# Recognition of an elicitin surface by a helical minibinder

The surface that this binder covered on elicitin, from *Phytophthora fragariae*, was largely nonpolar. It combined a helical stretch of small side chains and a tyrosine, a proline-rich loop, and a strand bearing a phenylalanine.

Target sequence: MQFAATVLFLITISTAAAEDACPSTEVVKFAGLYANPHLHPCQKDSAGFSLVPPMGYPTKPQVKAMCAAEACRALIKDTLALKPADCYLSFSGVKLNAHKMASTFREACDIDTDKEH

Starting binder, 82 residues: NSEEAEEEFRRRVRMFRRFIIEILQQVNPEEAIEILAILIRMLERRLRRAEEEEDEEIREELRMILRILRRLKRIYERALRQ

Structure prediction before any mutation:
């Protein structure tokens, strides 16, 4: 009985965590990035990537462009500092996981959020 | 070219407005008002910083966005009093 309940619980947790829509508090954190001073300067160097509003995952050329631009690196660092949750954002029929999107940049751009210098 | 710059400015404002409206449609009017109040305060602080930075394009965009958010907030406040 307990093992059967435990197995169902684990399966449910994994599935729900991967596919949950972001609550409004998480979406507001992303919308608030519109006030970030690096957003507009990065926009010029992003090869068309849009962080706010979220229009999908970045392409490889977009990641490369943003990693090379100081404004974009600063924007990514500020985005990571929000600690985006493991949930999906949606806009105009596009869905993306906020945590996974931010992690793509952290890994590709080699940004260290534990130490600033 | 000023025509291309004006079109890009209008496009950015339209896309942000759509994003905000889609967020607000998923919450009740009281939550919508709180979200708008938070965003307005954040963008007012950003606008004050932008005025110091001498970036005219950013200042115009932030003023337009703030006008939109304040108008949306008034609409939701009126609806809540129904």
């Amino acid at each position: 009985m307990q093992f059967a309940a435990t197995v169902l619980f684990l399966i449910t947790i994994s599935t729900a965590a991967a596919e949950d829509a972001c609550p409004s508090t998480e979406v507001v954190k992303f919308a608030g990035l519109y006030a970030n001073p690096h957003l507009h300067p990065c926009q010029k160097d992003s090869a068309g990537f849009s962080l706010v509003p979220p229009m999908g995952y970045p392409t490889k050329p977009q990641v490369k462009a943003m990693c090379a631009a100081e404004a974009c690196r600063a924007l990514i660092k500020d985005t990571l500092a929000l600690k985006p949750a493991d949930c999906y954002l949606s806009f105009s029929g596009v869905k993306l996981n906020a945590h996974k999107m931010a992690s793509t940049f952290r890994e590709a751009c080699d940004i260290d959020t534990d130490k600033e210098h | 070219n000023s025509e291309e710059a004006e079109e890009e400015f209008r496009r950015r404002v339209r896309m942000f407005r759509r994003f905000i409206i889609e967020i607000l449609q998923q919450v009740n009017p009281e939550e919508a008002i709180e979200i708008l109040a938070i965003l307005i305060r954040m963008l007012e602080r950003r606008l004050r910083r932008a005025e110091e930075e001498e970036d005219e394009e950013i200042r115009e965009e932030l003023r337009m966005i703030l006008r939109i958010l304040r108008r949306l907030k008034r609409i939701y406040e009126r609806a809540l009093r129904q």

All structures and binding effects described here were inferred by computation, not observed. Each candidate was made from the best design so far, and its replacements were carried forward only where stated.

## The first helix and its neighbours

The first candidate was E22S/I35L. Binder Glu22 lay against target Phe91 and hydrogen-bonded to the Ser92 backbone, while Ile35 touched target Val28. Once the replacements were made, the predicted interaction was undermined. Leu35 added target Ser24, but the shorter Ser22 lost the hydrogen bond, a possible cause.

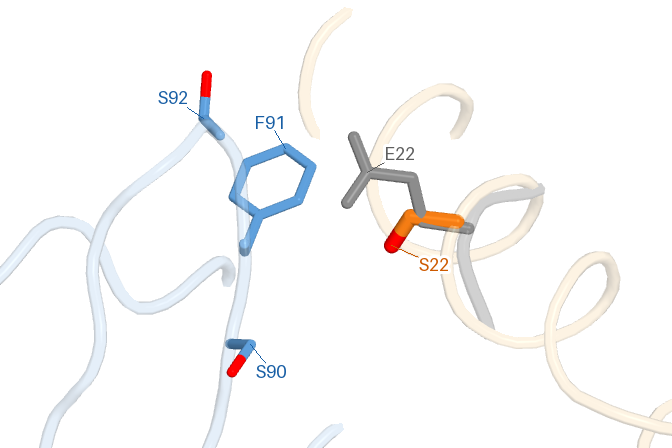
E22S near target Phe91 and Ser92, with the old side chain gray, the new one orange and target residues blue. Each close-up shows one of several predicted models, with close polar atoms joined by dashes; the text goes by what most predictions agree on, which may be fewer bonds.

Binder Phe19 nestled among target Val27, Ala31, Val52, Pro53, Pro54 and Phe91, and Glu61, on the third helix, hydrogen-bonded to target Tyr34 and His40. When it came to F19I/E61T, modelled binding got far worse. No reliable complex emerged, leaving the structural cause unresolved.

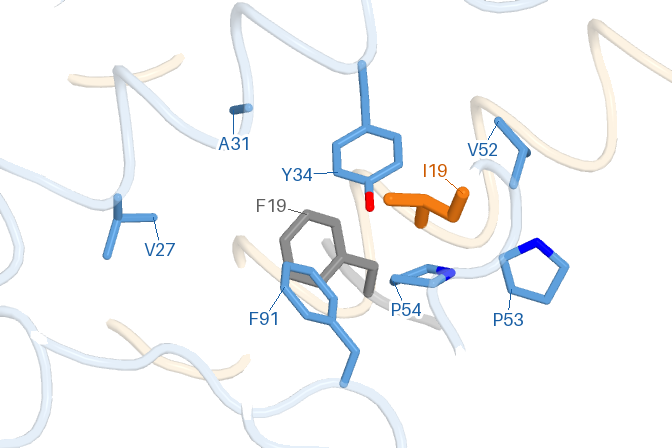
F19I amid target Val27, Ala31, Val52, Pro53 and Phe91.

R12P/F19M replaced the same ring together with binder Arg12, which only grazed target Tyr34, His40 and Gln43. Against the starting design, this candidate was predicted to bind far more weakly. Met19 missed target Val27 and Pro54, suggesting a poorer fit, and proline may have disturbed the first helix.

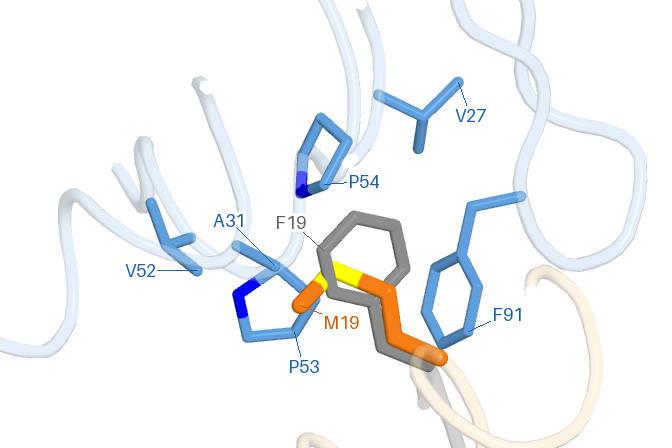
F19M with target Val27, Ala31, Pro53, Pro54 and Phe91.

Binder Leu43 rested on target Tyr34 and Ala35, and Ile58 on target His40. In the computational screen, L43Q/I58M was predicted to weaken binding greatly. The binder could not be placed with confidence, so a penalty for burying glutamine's polar amide remained a conjecture.

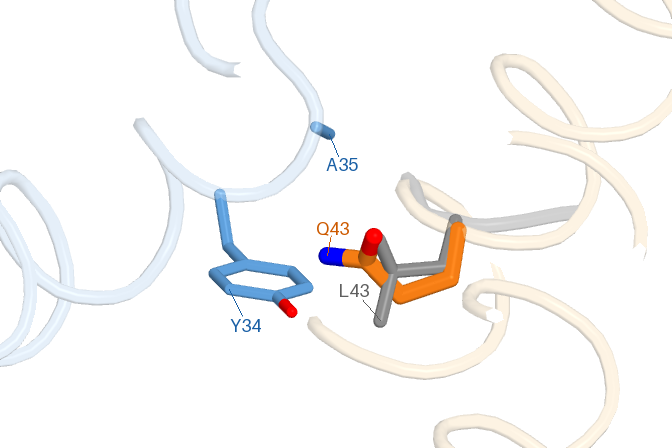
L43Q beside target Tyr34 and Ala35, with the candidate laid onto the earlier design's pose.

## The rim of the interface

M15D/M42K exchanged two binder methionines: Met15, which contacted target Pro53, Met55 and Phe91, and Met42, which covered target Gly32. With both replaced, the modelled interaction was strengthened. Asp15 retained target Pro53 and Met55, while Lys42 merely brushed target Gly32 and Ala35. These sparser contacts did not explain the gain, though charged groups may have suited partly exposed sites. This became the best design so far.

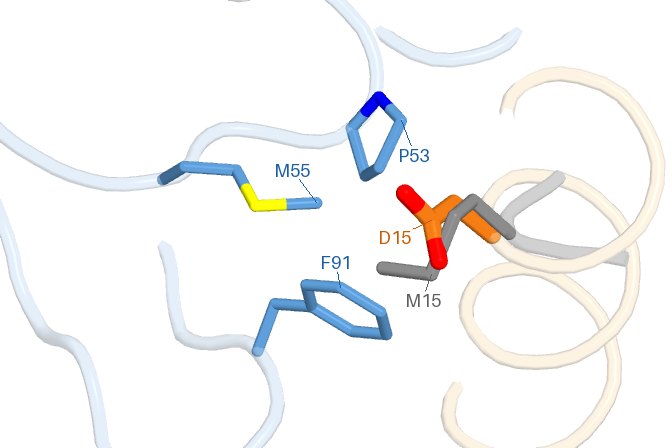
M15D beside target Pro53, Met55 and Phe91.

D15Y/I38D altered the new aspartate, beside target Pro53 and Met55, and binder Ile38, which scarcely reached target Val28. Here, predicted binding got far worse. Both new residues kept the same partners, but binder Leu39 lost target Ala31. Aspartate, a poor helix former, may have unsettled the second helix, although a cost from tyrosine could not be excluded.

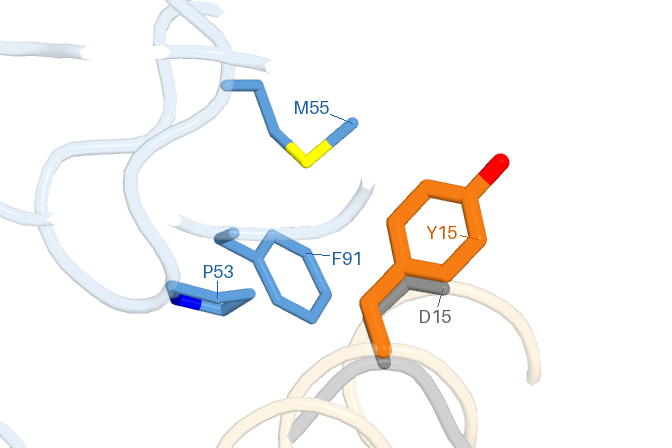
D15Y with target Pro53, Met55 and Phe91.

## Around target Tyr34

Binder Arg46 lay along target Ala35 and Pro37, and Ile65 touched target Tyr34. The R46L/I65G candidate and the best design so far were predicted to bind about equally. Leu46 added target Asn36, while Gly65 made no lasting contact. Elsewhere, binder Ile58 gained target Pro41 and Lys44, and Glu61 bonded to target Gln43, but Asp15 and Phe16 left the target's proline-rich loop. Gains and losses perhaps cancelled.

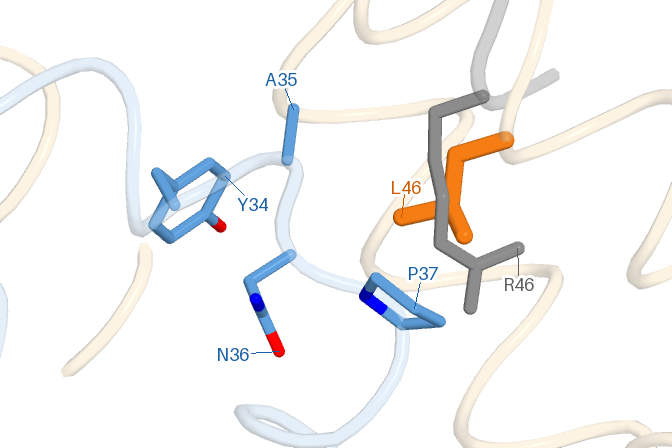
R46L near target Ala35, Asn36 and Pro37.

L43F/R46Q changed the two second-helix residues that spanned target Tyr34, Ala35 and Pro37. The pair was predicted to weaken binding. Phe43 kept leucine's partners, whereas Gln46 lost target Pro37. Either that loss or crowding by the ring could have been responsible.

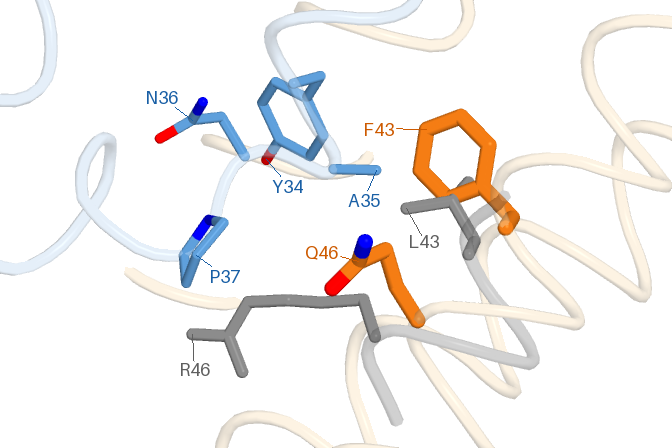
L43F/R46Q with target Tyr34, Ala35 and Pro37.

I35F/E61M replaced the binder's isoleucine on target Val28 and its hydrogen-bond partner for target Tyr34 and His40. After these replacements, the computed interaction was undermined. Phe35 added target Val27, but Met61 touched both rings without bonding to them. Binder Leu43 also lost target Tyr34, and Ile58 lost target His40, suggesting that the glutamate had helped to align this region.

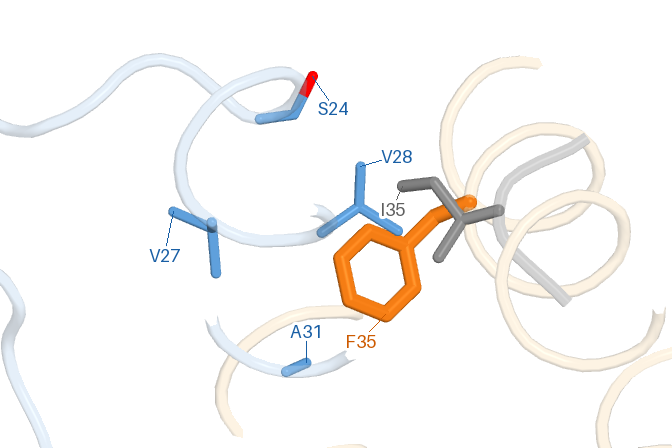
I35F near target Ser24, Val27, Val28 and Ala31.

## Between target Ala31 and Phe91

Binder Phe16 sat against target Tyr34 and Val52, and Arg18 against target Phe91. With F16Y/R18Q, predicted binding got better. Tyr16 kept the ring's contacts, added target Ala31 and hydrogen-bonded to its backbone, while Gln18 stayed on target Phe91. The added hydroxyl offered a plausible explanation, though neither replacement was tested alone. Both were carried forward.

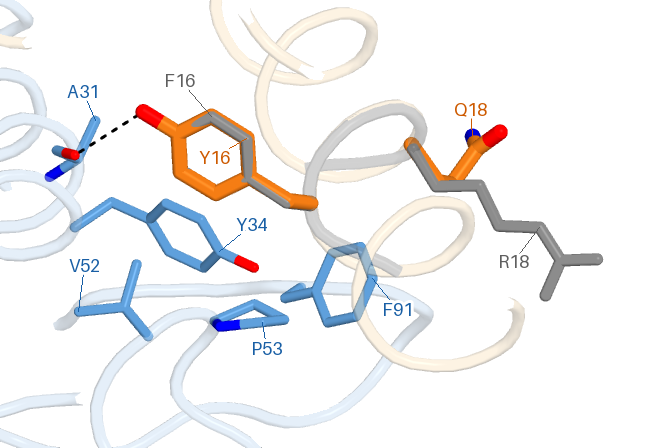
F16Y/R18Q with target Ala31, Tyr34, Val52 and Phe91.

E22Q/I38L concerned binder Glu22, held against target Phe91 and Ser92, and Ile38, at the fringe of target Val28. Compared with the best design so far, it was expected to bind about the same. Gln22 kept target Phe91 and bonded to the Ser90 backbone instead, and Leu38 remained peripheral. One backbone bond apparently substituted for another.

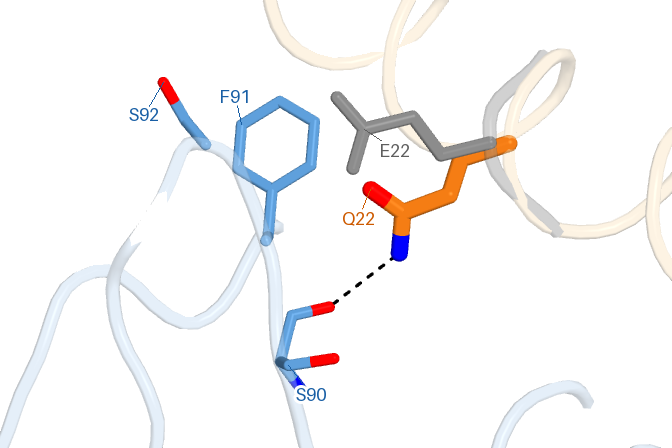
E22Q beside target Ser90, Phe91 and Ser92.

F19N/I58Q put amides in place of the binder's central ring and its isoleucine on target His40. In the screen, it was predicted to weaken binding. Asn19 touched only target Tyr34 and Pro53, and Gln58 found no stable partner. The binder shifted, moving the Tyr16 bond from the backbone of target Ala31 to that of Tyr34, possibly because a small polar residue could not fill the nonpolar hollow.

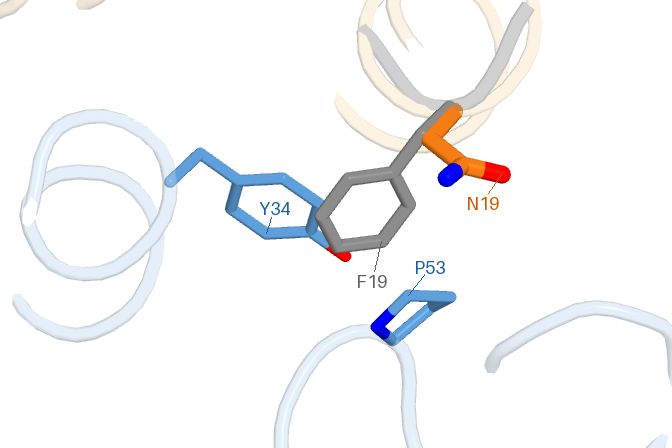
F19N near target Tyr34 and Pro53, with the old binder laid onto the new pose.

F19D/I58A revisited the same two nonpolar contacts. Once it was made, the modelled interaction was severely undermined. Asp19 hydrogen-bonded to target Tyr34, Ala58 lacked a steady contact, and the binder shifted with the same exchange of Tyr16 partners. The new bond probably could not repay the loss of the ring and the cost of a charge in nonpolar surroundings.

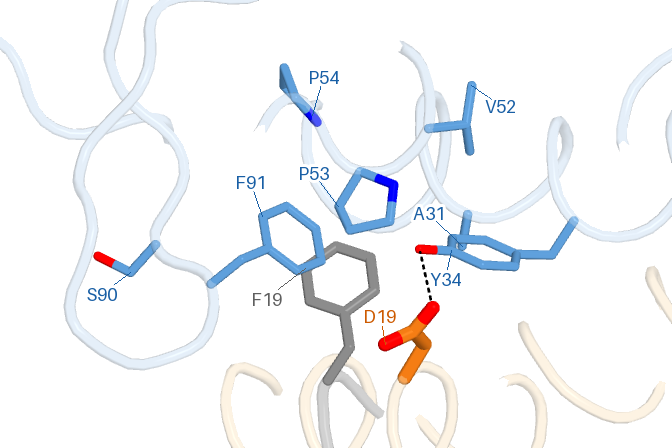
F19D amid target Ala31, Tyr34, Pro53 and Phe91.

## Toward target Pro37

Binder Ile20 only skimmed target Ala31, while Arg46 reached target Ala35 and Pro37. For I20W/R46L, computed binding got far worse. Trp20 pressed on target Ala31 and Tyr34, Leu46 kept only target Pro37, and the binder moved, separating Tyr16 from target Ala31 and Tyr34. Since R46L had appeared in a neutral pair, intrusion by the bulky tryptophan seemed the likelier cause.

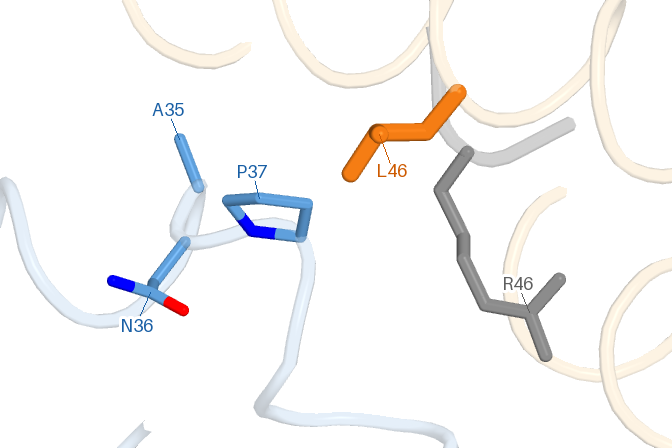
R46L near target Ala35 and Pro37, with the old binder laid onto the new pose.

R46I/E61Y removed that arginine along with the binder glutamate bonded to target Tyr34 and His40. Relative to the best design so far, the candidate was predicted to bind far more weakly. No dependable arrangement was found to explain this, although every pair replacing Glu61 had fared poorly.

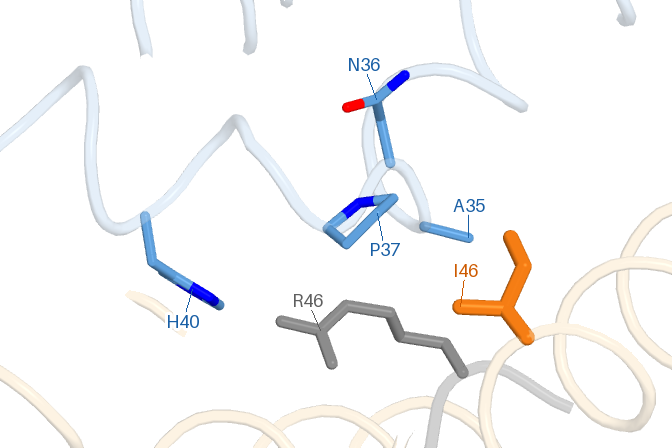
R46I with target Ala35, Asn36, Pro37 and His40.

## The proline-rich loop and the strand

Y16F/F19L removed the binder hydroxyl bonded to target Ala31 and the ring lodged between the target's helix, loop and strand. It was predicted to weaken binding greatly. Phe16 lost target Ala31, and Leu19 reached only target Pro53 and Phe91, suggesting that nonpolar character alone could not reproduce the ring's fit.

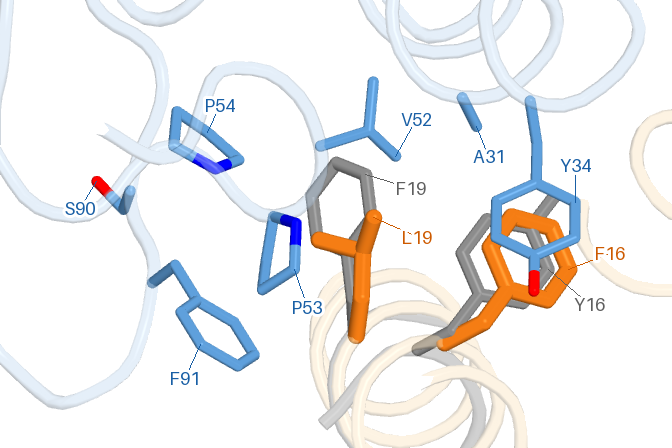
Y16F/F19L amid target Ala31, Tyr34, Val52, Pro53 and Phe91.

Binder Glu22 met target Phe91 and the Ser92 backbone, while Lys42 hovered near target Gly32 and Ala35. With E22D/K42I in place, the predicted interaction was undermined. Asp22 kept those contacts and added a bond to the target's Ser92 side chain, Ile42 remained marginal, and Arg46 bonded to the backbone of target Ala35. The contacts did not account for the decline, but an exposed isoleucine may have contributed.

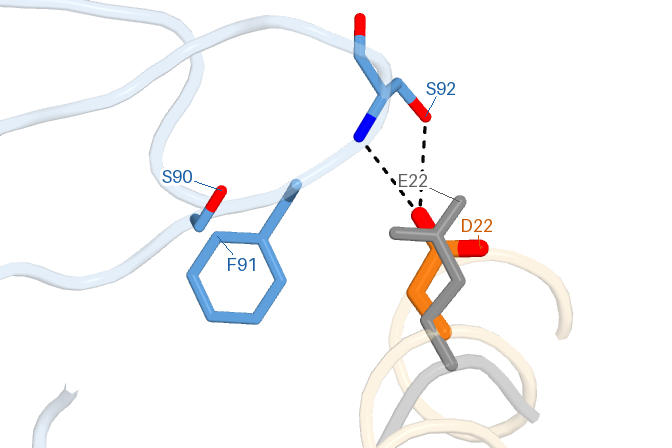
E22D beside target Ser90, Phe91 and Ser92.

## The interface as a whole

The best design overall carried M15D/F16Y/R18Q/M42K and was predicted to bind far better than the start.

Final sequence: NSEEAEEEFRRRVRDYRQFIIEILQQVNPEEAIEILAILIRKLERRLRRAEEEEDEEIREELRMILRILRRLKRIYERALRQ

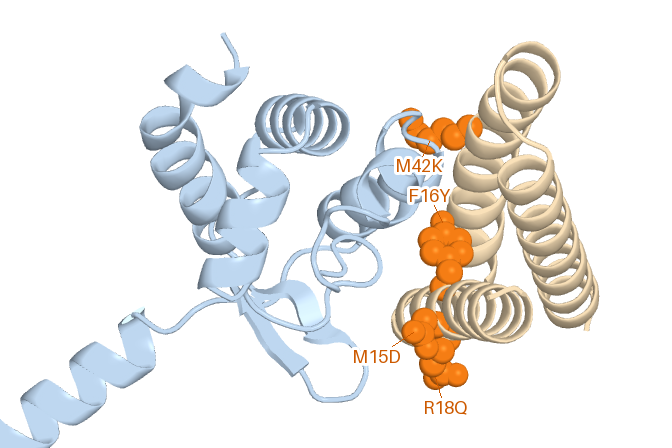
The final complex, with the target pale blue, the binder pale orange and side chains differing from the start as orange spheres.

The predictions favored an aromatic centre on the binder's first helix: Phe19 between target Val27, Ala31, Phe91 and the proline-rich loop, and Tyr16 bonded to the backbone of target Ala31. Around it, binder Ile23, Ile35, Leu39 and Leu43 supplied aliphatic cover for the target's helical stretch. The favored polar anchors were Glu61, facing target Tyr34 and His40, and glutamate or glutamine at binder position 22, reaching the backbone beside target Phe91. At the rim, binder Asp15 and Lys42 were jointly preferred to methionines.

Although paired replacements left individual effects uncertain, the predictions argued against smaller or polar residues at binder position 19, loss of Glu61, a bulky residue at 20, and polarity or extra bulk at 43.